Researcher: The target is an RsbV-like protein from Actinomycetes: MAVSSTSTLVDRTDESPATFATRWLPPSTAVISAKGEIDAVNAAEFAQYALRHTAEAERVAVDLTDVEFFGTAGFSALTAVDQHCSATNTEWVLVPSKAVNRLLRICDPDSALHTCYSVAAALSTLNGKTPLLQLVTKSR

The starting nanobody, numbered sequentially, is: EVQLVESGGGLVQPGRSLTLSCAASGFTVGDWIMGWYRQAPGKQRELVAAIDGDIIFVADSVKGRFTISRDNAKNSIYLQMNSLRPEDTALYYCAALQPGSRRWYWGQGTQVTVSS

Modeller: All structures and effects here are predicted, not measured, and real binding may differ.

Researcher: With glutamate in place of the binder's Ile55, tyrosine in place of Val58 and leucine in place of Trp104, would binding suffer?

Modeller: Yes, predicted binding suffers badly. In the starting binder, CDR3's Trp104 hydrogen-bonds to the backbone of target Arg105 and rests against target Pro109. In CDR2, Val58's backbone bonds to target Thr72, while Ile55 has no stable contact. The variant cannot be placed reliably, and no single replacement can be blamed.

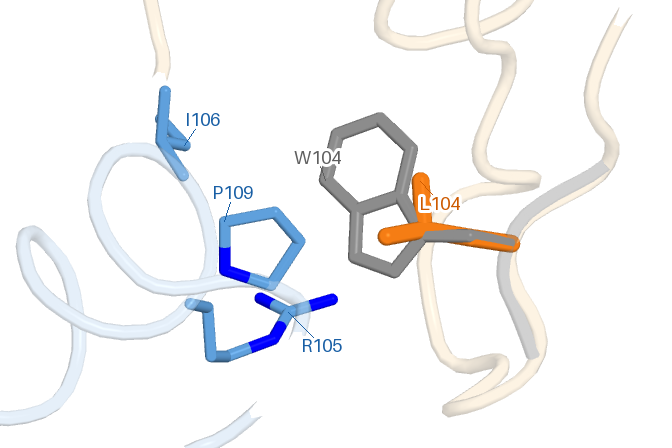
Leucine (orange) in place of Trp104 (gray), overlaid on the earlier pose, with target Arg105, Ile106 and Pro109 (blue). In every panel, a dashed line is a polar contact in that particular model; only those that persist from model to model count as bonds in the text.

Researcher: Does leucine in place of the binder's Ser101 reduce binding?

Modeller: No, predicted binding holds. This CDR3 position trades a backbone hydrogen bond to target Arg105 for packing against it, apparently an even exchange. The starting design remains the incumbent.

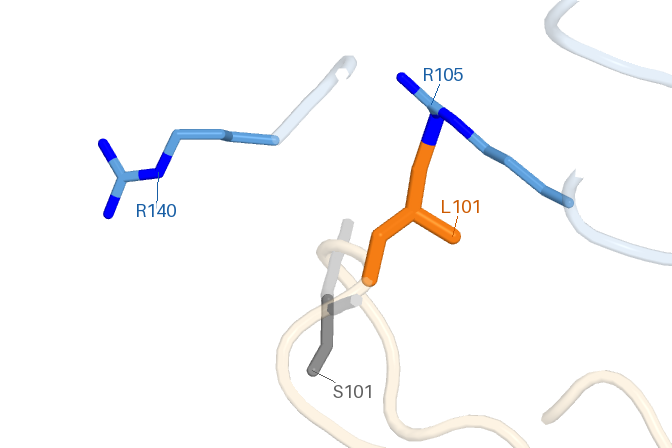
Leucine in place of Ser101, with target Arg105 and Arg140.

Researcher: Would glutamine in place of the binder's Asp52, glutamine in place of Phe57 and phenylalanine in place of Trp104 leave binding unaffected?

Modeller: No, modelled binding drops sharply, with no dependable pose. CDR2's Phe57 lies against target Thr72, Leu103 and Ile106, a largely nonpolar patch that glutamine may suit poorly. Phenylalanine also lacks tryptophan's hydrogen-bonding ring NH, but these effects cannot be separated.

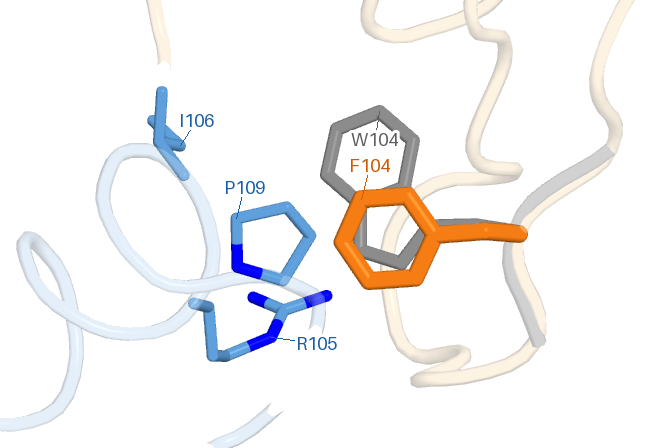
Phenylalanine in place of Trp104, overlaid on the earlier pose, with target Arg105, Ile106 and Pro109.

Researcher: Does asparagine in place of the binder's Trp104, alone, give the target a stronger partner?

Modeller: No, a weaker one is predicted, and its placement is uncertain. Asparagine can donate a hydrogen bond, but probably lacks the reach and broad face that tryptophan offers target Arg105 and Pro109.

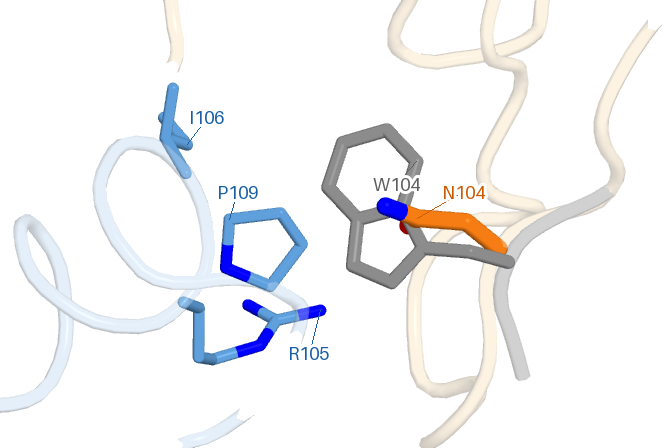
Asparagine in place of Trp104, overlaid on the earlier pose, with target Arg105, Ile106 and Pro109.

Researcher: If the binder had isoleucine in place of Phe57 and aspartate in place of its own Arg102, would binding suffer?

Modeller: No, predicted binding actually improves, making this the incumbent. The binder's arginine only grazes target Arg105, a like charge, whereas aspartate forms a salt bridge with it. Ile57 keeps only the packing against target Ile106. The charge reversal is the likelier benefit, though it is not isolated.

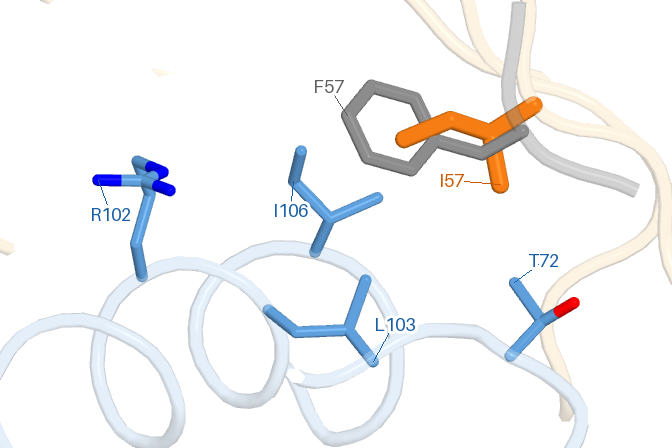
Isoleucine in place of Phe57, with target Thr72, Arg102, Leu103 and Ile106.

Researcher: Does glutamate in place of the binder's Ile55, alone, reduce binding?

Modeller: No, it increases computed binding and is carried forward. Isoleucine has no lasting contact, while glutamate forms a salt bridge with target Arg102, which plausibly explains the gain.

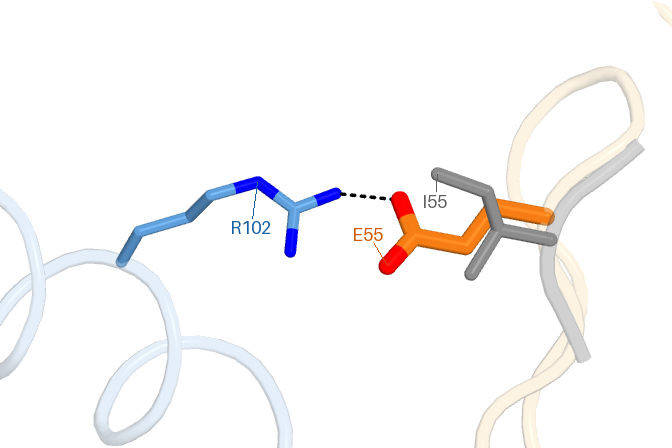
Glutamate in place of Ile55, with target Arg102.

Researcher: Is it true that tyrosine in place of the binder's Asp52 leaves binding unaffected?

Modeller: No, predicted binding falls steeply, and no reliable pose emerges. In the incumbent, Asp52 also pairs with target Arg102. Tyrosine removes that negative charge and may crowd the site.

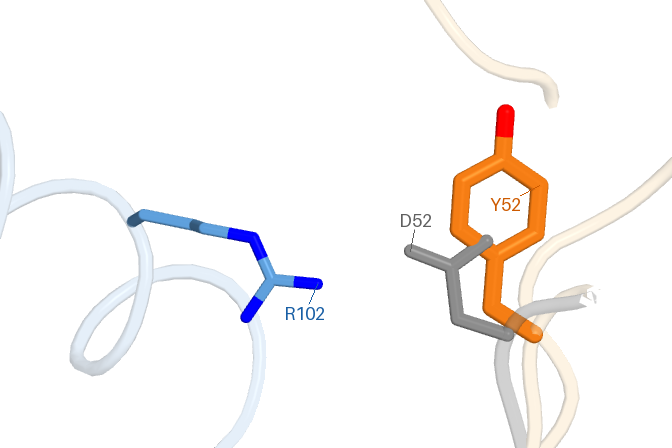
Tyrosine in place of Asp52, overlaid on the earlier pose, with target Arg102.

Researcher: Do valine in place of the binder's Ile57 and arginine in place of Asp102 make a stronger partner?

Modeller: No, a far weaker one is expected. Valine only skims the nonpolar patch. Target Arg105 loses its salt bridge and its hydrogen bonds with binder Ser101 and Trp104, perhaps through charge repulsion. A new bond from binder Asp60 to target Ala73's backbone apparently cannot compensate.

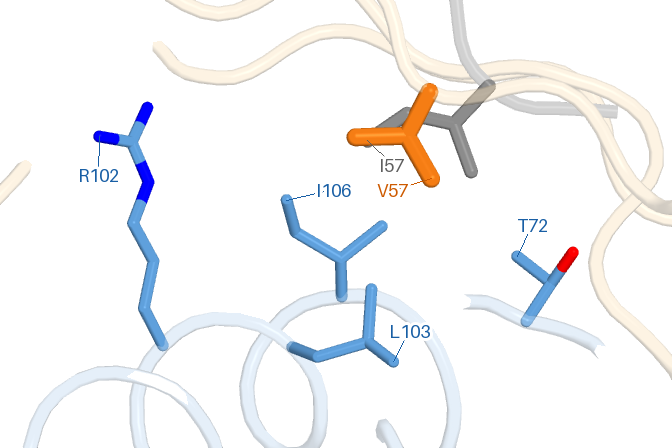
Valine in place of Ile57, with target Thr72, Arg102, Leu103 and Ile106.

Researcher: With aspartate in place of the binder's Thr28, would binding suffer?

Modeller: No, it is predicted to hold steady, and the incumbent stays. Neither residue at this CDR1 position engages the target, so the added charge seems to have no partner.

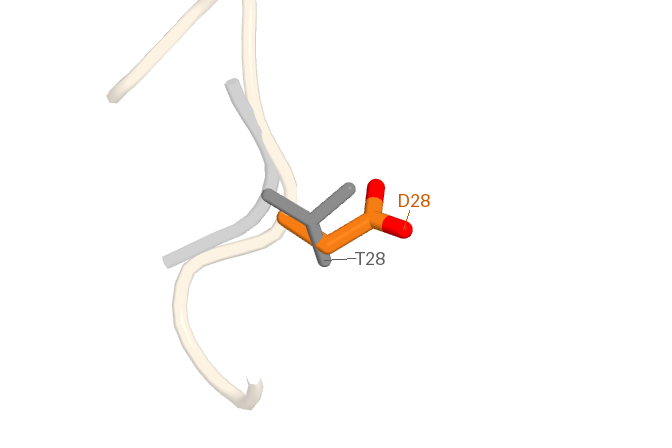
Aspartate in place of Thr28, with no target residue close enough to draw.

Researcher: Does leucine in place of the binder's Val58 reduce binding?

Modeller: No, modelled binding holds, and valine stays. The incumbent's Val58 only brushes target Thr72, while leucine hydrogen-bonds to it through the backbone, which needs no particular side chain.

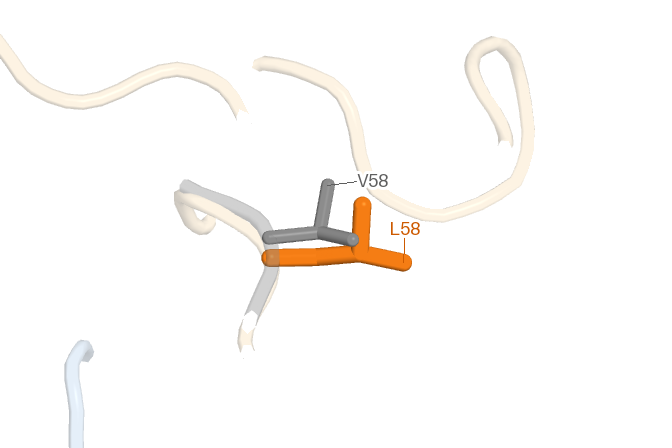
Leucine in place of Val58, with no target residue close enough to draw.

Researcher: Would phenylalanine in place of the binder's Ile57, proline in place of Gln98 and asparagine in place of Gly100 leave binding unaffected?

Modeller: No, predicted binding rises, and all three join the incumbent. Phenylalanine reaches target Leu103 as well as Ile106, which binder Ile33 now also meets. In CDR3, Pro98 gains a glancing contact with target Arg105, while position 100 still has no steady contact. Fuller packing or a stiffer loop could be responsible.

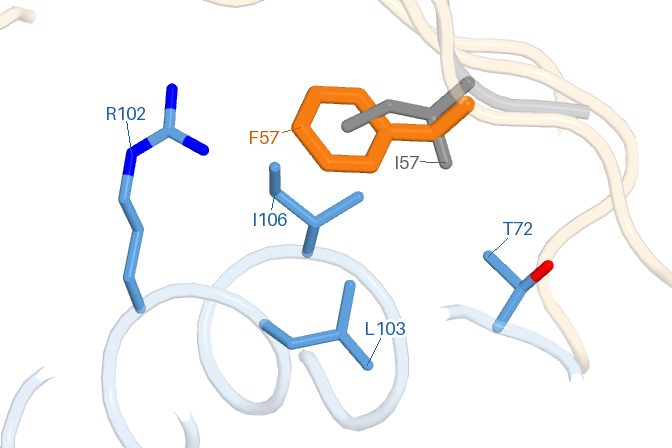
Phenylalanine in place of Ile57, with target Thr72, Arg102, Leu103 and Ile106.

Researcher: Does tyrosine in place of the binder's Phe57 give the target a stronger partner?

Modeller: No, an equivalent one is predicted, so phenylalanine stays. Tyrosine keeps the ring's contacts and adds target Thr72, while binder Asp60 hydrogen-bonds to target Ser76. The contacts do not explain why nothing is gained.

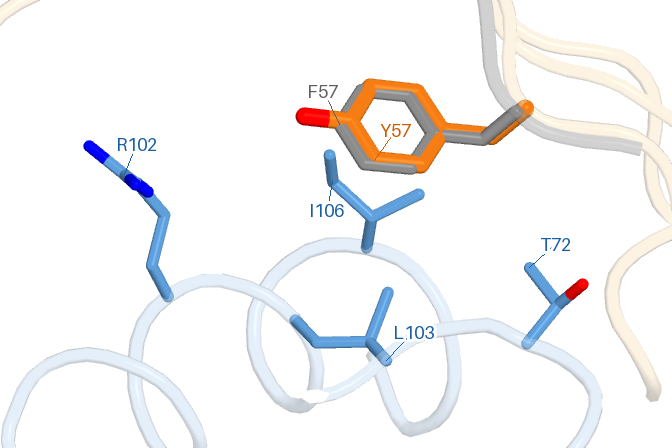
Tyrosine in place of Phe57, with target Thr72, Arg102, Leu103 and Ile106.

Researcher: If the binder had valine in place of Trp104, would binding suffer?

Modeller: Yes, computed binding suffers greatly, and the pose changes. Valine touches target Arg105, but the bond to that residue's backbone and the packing against target Pro109 are gone. This suggests tryptophan helps set the binder's orientation.

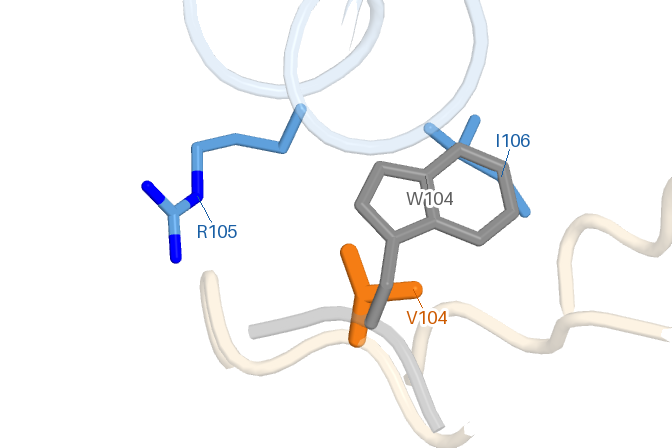
Valine in place of Trp104, with the old binder overlaid on the new pose beside target Arg105 and Ile106.

Researcher: Does lysine in place of the binder's Ser101 reduce binding?

Modeller: No, predicted binding holds, and serine stays. Both use their backbone to hydrogen-bond to target Arg105, so the side chain seems to matter little.

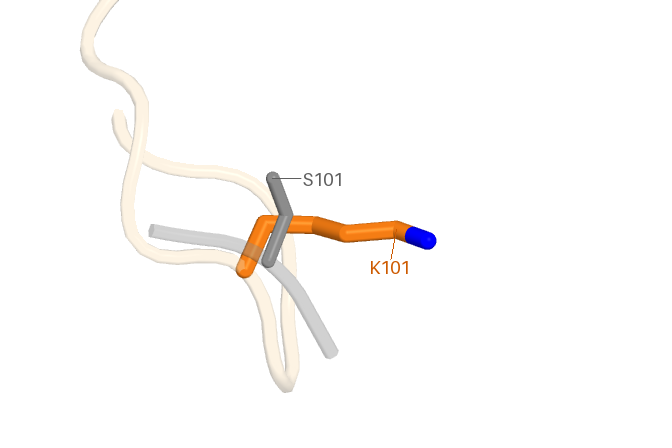
Lysine in place of Ser101, with no target residue close enough to draw.

Researcher: Is binding unaffected by leucine in place of the binder's Ala50 and glutamine in place of Asp52?

Modeller: No, expected binding drops heavily, leaving no trustworthy pose. CDR2's Ala50 lightly touches target Ile106, where leucine may not fit, and neutral glutamine cannot keep the salt bridge to target Arg102. Either could account for the loss.

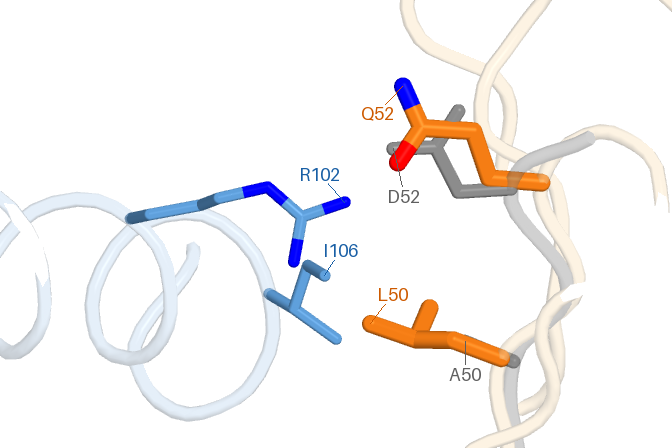
Glutamine in place of Asp52 and leucine in place of Ala50, overlaid on the earlier pose, with target Arg102 and Ile106.

Researcher: Do lysine in place of the binder's Glu55, glutamine in place of Phe57 and glycine in place of Asp102 make a stronger partner?

Modeller: No, a much weaker one is predicted. Positions 55 and 102 lose their salt bridges to target Arg102 and Arg105 respectively, and glutamine scarcely meets the nonpolar patch. Each loss may contribute.

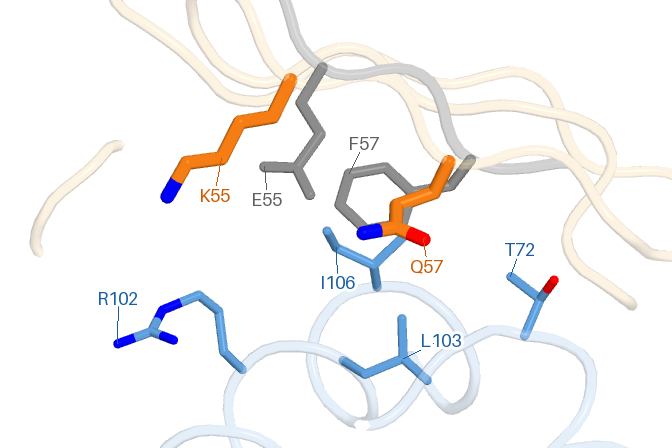
Glutamine in place of Phe57 and lysine in place of Glu55, with target Thr72, Arg102, Leu103 and Ile106.

Researcher: With valine in place of the binder's Phe57, asparagine in place of Ser101 and glycine in place of Asp102, would binding suffer?

Modeller: Yes, modelled binding suffers. Valine hardly reaches the patch, binder Ile33 leaves target Ile106, and both CDR3 positions lose hold of target Arg105. Together these probably outweigh a new hydrogen bond from binder Asp60 to target Thr72.

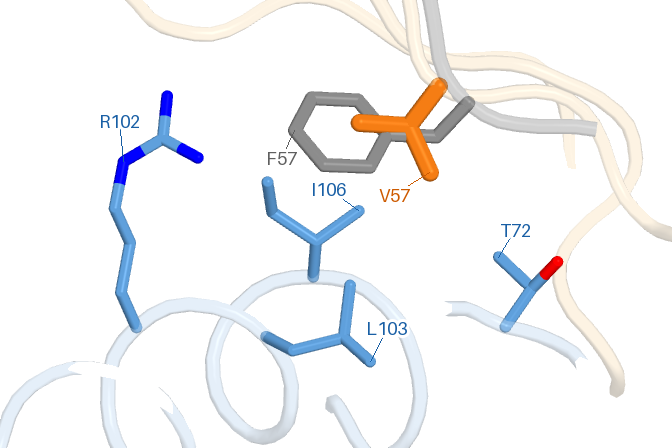
Valine in place of Phe57, with target Thr72, Arg102, Leu103 and Ile106.

Researcher: Which design ranks best overall?

Modeller: The incumbent, which differs from the start by Glu55, Pro98, Asn100 and Asp102 and is predicted to bind far better, in a confidently modelled pose: EVQLVESGGGLVQPGRSLTLSCAASGFTVGDWIMGWYRQAPGKQRELVAAIDGDEIFVADSVKGRFTISRDNAKNSIYLQMNSLRPEDTALYYCAALPPNSDRWYWGQGTQVTVSS

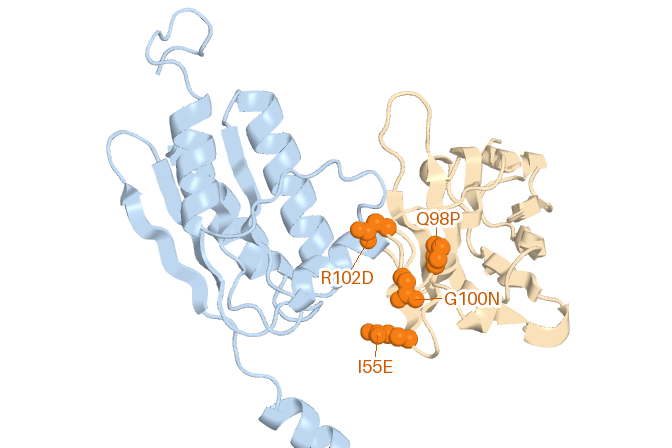
The final complex, with the target pale blue, the binder pale orange and side chains that differ from the start as orange spheres.

Researcher: What does this target want from a binder?

Modeller: The predictions favor acidic side chains facing its helical arginines: binder Asp52 and Glu55 for target Arg102, and binder Asp102 for target Arg105. They also favor tryptophan at binder position 104, bonding to target Arg105's backbone and covering target Pro109, and a large hydrophobic residue such as phenylalanine or tyrosine at 57, over target Leu103 and Ile106.

The binder's framework adds contacts whose importance is untested: Tyr37, Leu47 and Trp106 around target Ile106, Cys107 and Pro109, and Arg45 paired with target Asp110. Binder positions 28, 58 and 101 tolerate some change.

The predictions argue against shrinking Trp104 or giving up Asp52's charge. Judging only from combined replacements, they also disfavor positive charge at binder positions 55 and 102, valine or glutamine at 57, and extra bulk at 50.